Target, the chemotaxis signal relay protein CheX from Rhodobacterales: MDDVLKLPETMDVARARTLFDDLFRRRGTPLTIDASRVEKASALAVEVMVASARQWRSDGISFAIAPMSDAMLETCGGLGLDPGTFMPAHAPIAKEGGAR

Starting design, an 84-residue minibinder: MSKSLKELFEEALKEVEERYPNASDEDKVDVLFGLIEEDVIESEGGFEELKKIIKEVESKFSPKQRERIKKRLKKLEKIVKELQ

This is the structural model for those sequences.
């Protein structure tokens, strides 16, 4: 089952709170977030996505934000976030000892 | 009436721990601050109240979380001063 979550143009605090709740419901499943339409994002929206990306990675489950709008990339850059935080880096980096 | 800043902070803390048990200490603090920052900025004296709340519960935070909280408080202080 494809789990793609498409973000709206404006990720204000209320919508970021909705995203926070949605991600909790989806915990444990592979997820791709489509941020191609995002024109404005609150800091909360970005912070929730970062925390979720790292939570999914710790769980060993695929998480990516792709595609990202230019505005979303600029917002992440302004917050000092590494773009690699959201990339599906060969999917499972979750365990270094997973397969040698 | 509306919830106090302390109630909002305590609720946010519970939600972060429930939803991100395996996130890093820094991510947990970042989400926590994201959940409460607008209420702090919009509240009269909210920044000073936030500092008081954090001091009351600082034992609940790990050393890494306390370091991150200090950084987030400095950033928020700058924002609040720019709005005055």

The site was a mostly helical face of CheX. Its nonpolar residues included Val13, Phe20, Phe24, Leu44, Val48 and Ala51, accompanied by charged Arg17, Asp21, Glu47, Arg54 and Asp59 and polar Ser52, Gln55 and Ser58. The binder met it with helices 1 and 2, the loop between them, and Arg72 of helix 4.

All structures and outcomes here were computational predictions, with nothing measured in the lab. Each trial added a mutation to the reference, the best design up to that point, and was compared with it.

## Trial 1: position 30

The first mutation was aspartate 30 to isoleucine, in binder helix 2, where the aspartate had rested against target Glu47. Predicted binding was far weaker, and the mutation was dropped. The complex could not be modelled reliably, leaving no contacts to explain the loss.

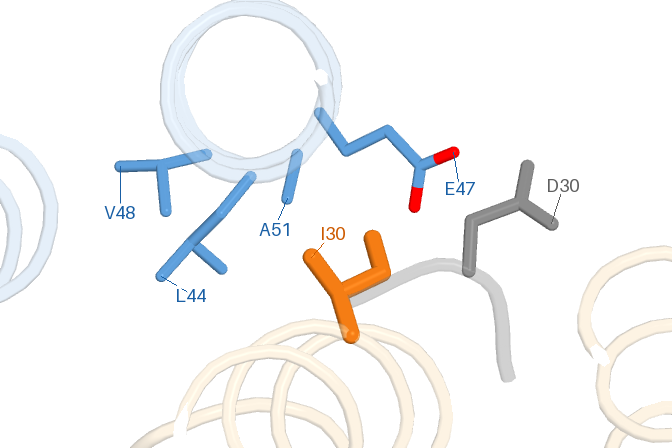
Aspartate 30 to isoleucine near target Leu44, Glu47, Val48 and Ala51, with the old side chain gray, the new one orange and target residues blue. These views use one predicted model apiece and draw its polar contacts as dashes; the description keeps to bonds found in a majority of the models.

## Trial 2: position 22

In the binder's loop, the mutation was asparagine 22 to aspartate. The asparagine had made only a backbone hydrogen bond to target Gln55. The variant outperformed in silico and became the reference. Asp22 kept that bond and added packing and hydrogen bonds with target Gln55 and Ser58. A carboxylate is a strong hydrogen-bond acceptor, which probably outweighed the like charge of nearby target Asp59.

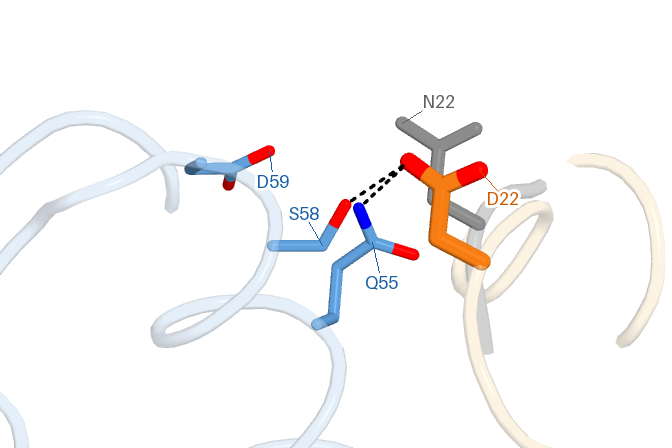
Asparagine 22 to aspartate, with target Gln55, Ser58 and Asp59.

## Trial 3: position 23

Next came alanine 23 to tyrosine, at a binder loop position that lay against target Ala51. This was predicted to impair binding severely and was discarded. No trustworthy arrangement of the two proteins emerged, perhaps because a ring could not fit where a methyl group had sat.

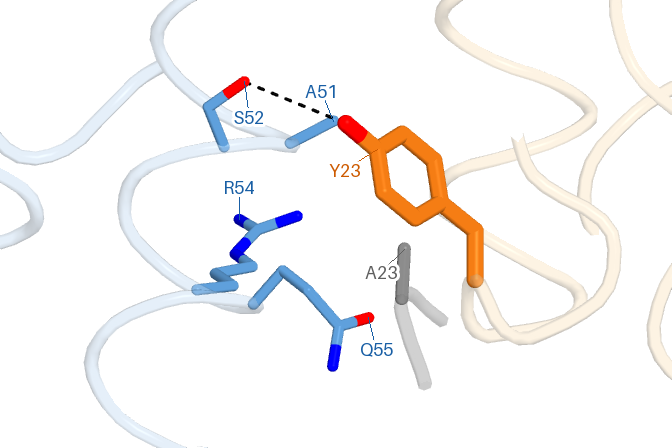
Alanine 23 to tyrosine, with target Ala51, Ser52, Arg54 and Gln55.

## Trial 4: position 19

Arginine 19 to histidine altered binder helix 1. The arginine had touched target Phe20, Asp21 and Phe24, with a salt bridge to Asp21 and a hydrogen bond to the Phe20 backbone. Predicted binding was about the same, so the reference stood. His19 lost both polar links but still met both phenylalanines, suggesting that aromatic packing mattered more here.

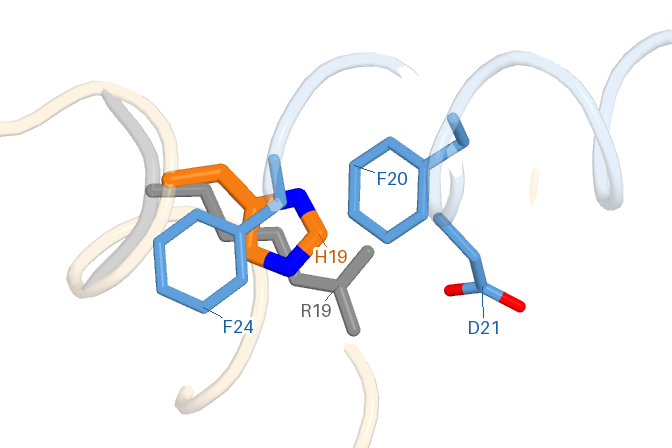
Arginine 19 to histidine, with target Phe20, Asp21 and Phe24.

## Trial 5: position 34

Glycine 34 to arginine added a side chain to binder helix 2, where the glycine had only grazed target Leu44 and Glu47. The variant underperformed in silico and was set aside. Arg34 lay against target Ala43, Leu44 and Glu47 and formed a salt bridge with Glu47, while binder Arg72 lost its own bridge to that residue. The new side chain seemingly crowded out an existing interaction.

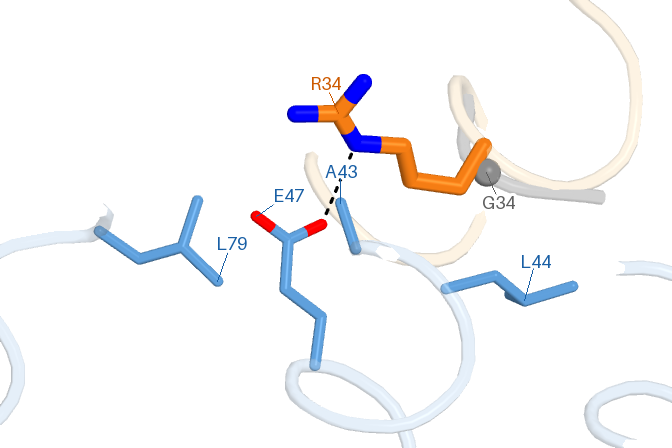
Glycine 34 to arginine, with target Ala43, Leu44, Glu47 and Leu79.

## Trial 6: position 23

Alanine 23 to arginine replaced the binder's small contact with target Ala51 by a long, charged side chain. Predicted binding was much weaker, and alanine stayed. The binder shifted on the target, with Arg23 now against target Phe20 and Phe24. As with tyrosine, lack of room was the likely cause.

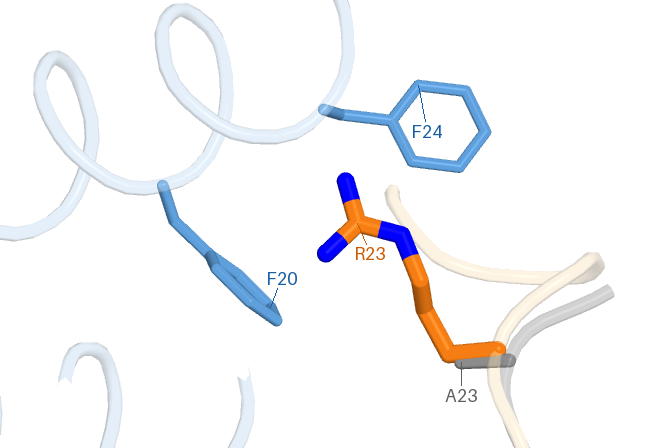
Alanine 23 to arginine, with target Phe20 and Phe24 and the old binder laid onto the new pose.

## Trial 7: position 15

The mutation was glutamate 15 to glutamine, in binder helix 1. In the reference, the glutamate leaned on target Phe20 and sat close to the like charge of target Asp21. The change was predicted to improve binding and was carried forward. Gln15 kept the Phe20 contact, so the benefit probably came from removing repulsion while preserving shape.

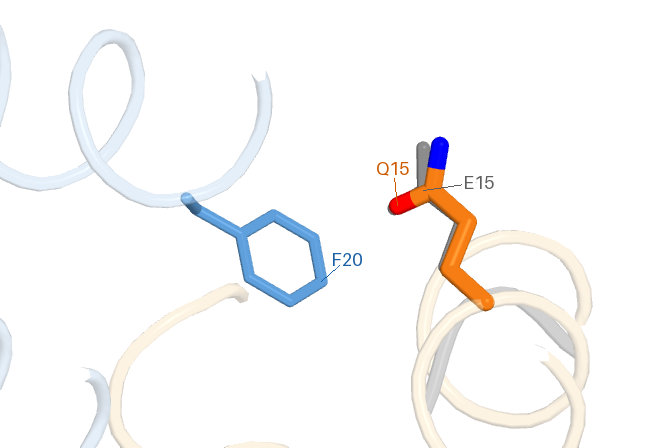
Glutamate 15 to glutamine, with target Phe20.

## Trial 8: position 22

Aspartate 22 to threonine changed the binder loop residue that packed and hydrogen-bonded with target Gln55 and Ser58, near Asp59. The variant underperformed in silico and was not kept. Thr22 retained the hydrogen bonds but not the packing, and binder Ala23 came away from target Ala51. The looser fit may have cost more than the relief of repulsion gained.

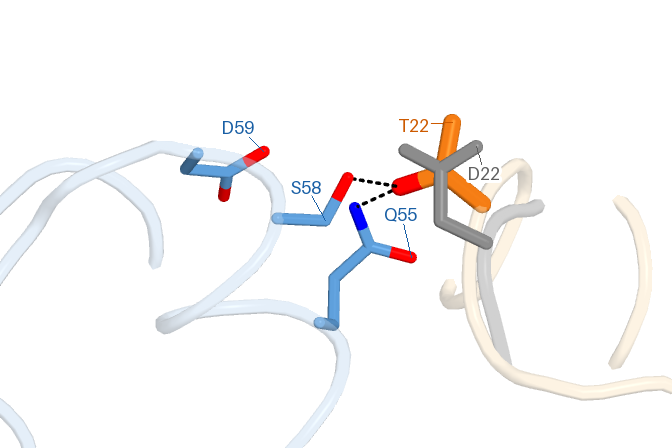
Aspartate 22 to threonine, with target Gln55, Ser58 and Asp59.

## Trial 9: position 22

Aspartate 22 to valine put a nonpolar group at the same binder contact with target Gln55 and Ser58. Predicted binding was far weaker, and the reference was unchanged. Val22 touched both residues, but only the backbone hydrogen bond survived. These polar partners apparently needed side-chain hydrogen bonds as well as contact.

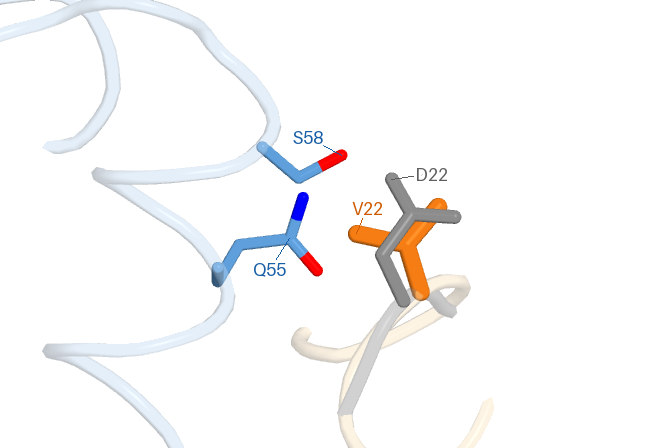
Aspartate 22 to valine, with target Gln55 and Ser58.

## Trial 10: position 22

Aspartate 22 to asparagine restored the binder's original residue opposite target Gln55 and Ser58, now with Gln15 present. The reversal was predicted to impair binding, so aspartate remained. Asn22 again made only the backbone bond to Gln55. Of the four residues tried, aspartate alone combined packing with side-chain hydrogen bonds, which plausibly explained its lead.

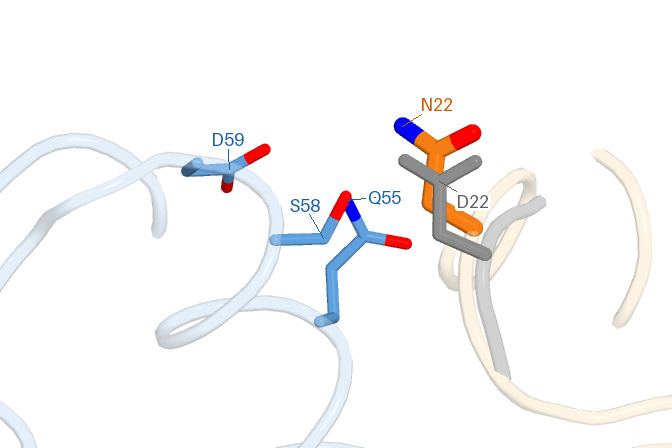
Aspartate 22 to asparagine, with target Gln55, Ser58 and Asp59.

## Trial 11: position 30

Aspartate 30 to serine shortened the binder residue that touched target Glu47 and shared its negative charge. Predicted binding was weaker, and serine was not adopted. Ser30 still touched Glu47 and the repulsion was gone, so the contacts did not explain the result.

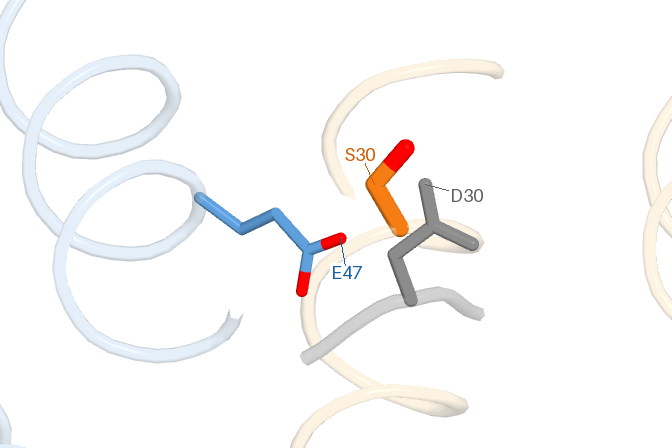
Aspartate 30 to serine, with target Glu47.

## Trial 12: position 34

Glycine 34 to tyrosine placed a ring where the binder had just brushed target Leu44 and Glu47. The variant underperformed badly in silico and was discarded. Tyr34 contacted target Ala43, Leu44 and Glu47, but two salt bridges disappeared: binder Arg72 to target Glu47, and binder Asp39 to target Arg17. As with arginine, added bulk probably disturbed how helix 2 was seated.

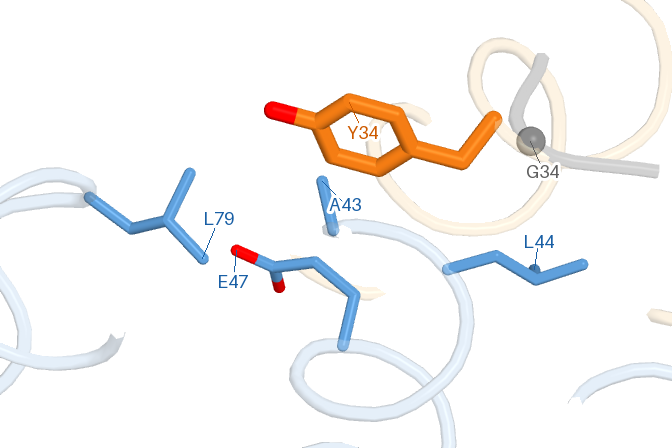
Glycine 34 to tyrosine, with target Ala43, Leu44, Glu47 and Leu79.

## Trial 13: position 20

Tyrosine 20 to tryptophan enlarged a binder loop residue that nestled against target Phe20, Ala51 and Ser52 and hydrogen-bonded to Ser52. This was predicted to impair binding greatly, and tyrosine was retained. Trp20 additionally reached target Leu23 and Val48 but lost the hydrogen bond. The pocket seemed to suit a single ring tipped with a hydroxyl.

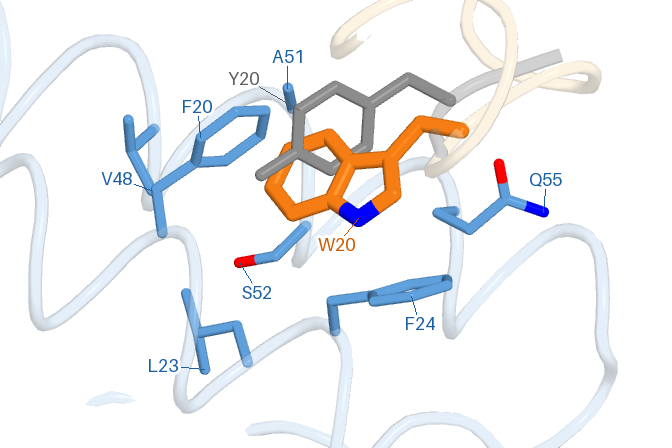
Tyrosine 20 to tryptophan, with target Phe20, Leu23, Phe24, Val48, Ala51, Ser52 and Gln55.

## Trial 14: position 35

The mutation was leucine 35 to lysine, in binder helix 2. The leucine had sat against target Phe20 and Leu44, its backbone hydrogen-bonded to target Arg17. Predicted binding was much weaker, so leucine stayed. The variant yielded no dependable model of the complex. A positive charge in a hydrophobic patch beside an arginine was probably too costly.

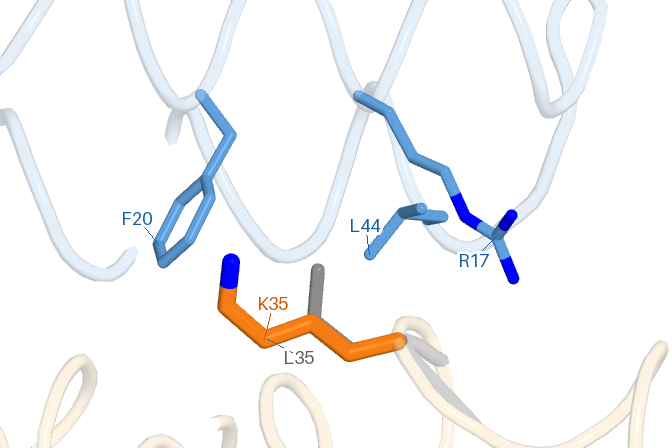
Leucine 35 to lysine, with target Arg17, Phe20 and Leu44 and the variant laid onto the earlier design's pose.

## Trial 15: position 19

Arginine 19 to histidine was tried again, now in the binder carrying Gln15. The arginine still touched target Phe20 and Phe24, with its salt bridge to Asp21 and hydrogen bond to the Phe20 backbone. The variant performed comparably in silico and did not replace the reference. His19 held only the two phenylalanine contacts, again implying that the polar links were dispensable.

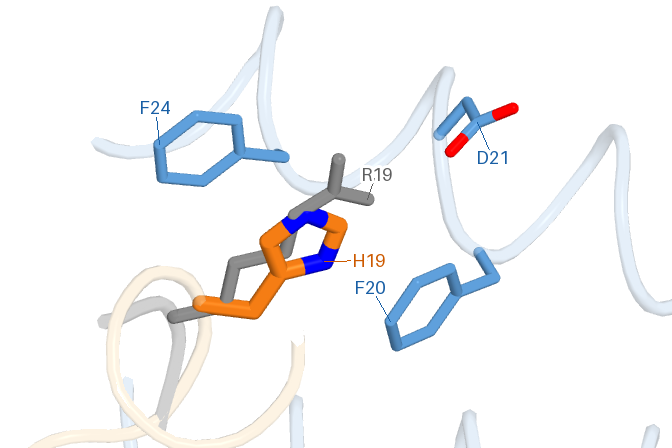
Arginine 19 to histidine, with target Phe20, Asp21 and Phe24.

## Trial 16: position 27

Aspartate 27 to asparagine neutralized a residue in binder helix 2 that touched target Ala51 and formed a salt bridge with target Arg54. Predicted binding was stronger, and the variant became the reference. Asn27 gave up the bridge, but hydrogen-bonded to the target backbone at Glu47 and Ala51 and lay against Val50 and Ala51. Binder Asp22 also gained a backbone hydrogen bond to target Arg54. An amide can donate hydrogen bonds where a carboxylate cannot, which likely allowed the closer fit.

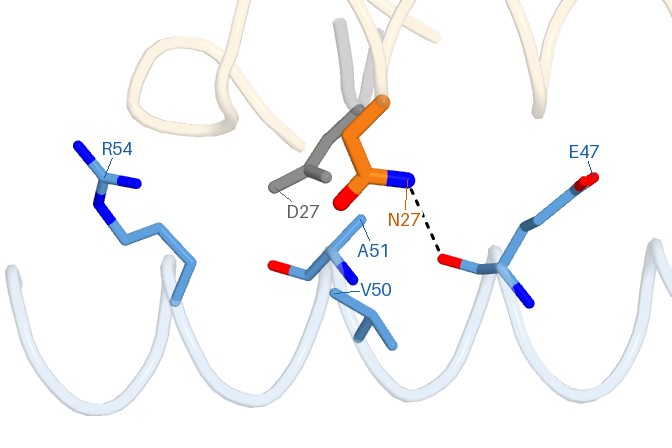
Aspartate 27 to asparagine, with target Glu47, Val50, Ala51 and Arg54.

The best design overall: MSKSLKELFEEALKQVEERYPDASDENKVDVLFGLIEEDVIESEGGFEELKKIIKEVESKFSPKQRERIKKRLKKLEKIVKELQ

It carried glutamate 15 to glutamine, asparagine 22 to aspartate and aspartate 27 to asparagine. Its interface was modelled with confidence, and its predicted binding was far stronger than the starting design's.

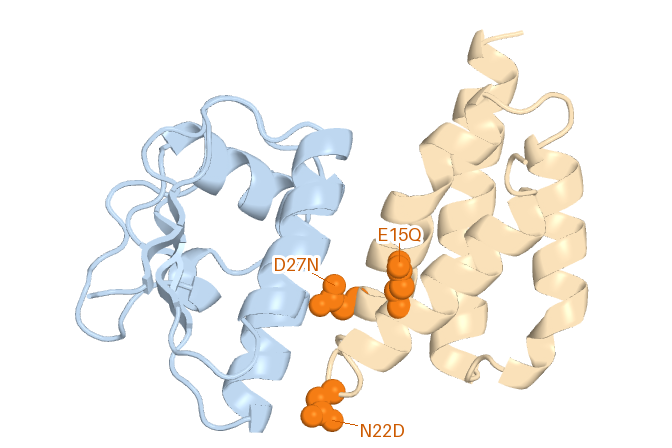
The final complex, with the target pale blue, the binder pale orange and the side chains that differ from the start as orange spheres.

The predictions favored a binder that covered target Phe20 and its neighbors with a hydroxyl-bearing tyrosine at position 20 and a hydrophobic leucine at 35. At binder position 19, either arginine or histidine served against target Phe20 and Phe24. Around this core, they favored neutral glutamine at 15 near target Asp21, aspartate at 22 for target Gln55 and Ser58, and asparagine at 27 for the target's helical backbone. Binder Asp30 was preferred to both replacements, for unclear reasons.

The predictions disfavored large side chains in place of binder Ala23 and Gly34, tryptophan at 20, a nonpolar residue at 22 and a positive charge at 35. On this target, extra contacts or a new salt bridge did not reliably help, and the modelled gains all came from swaps between an acid and its similarly shaped amide.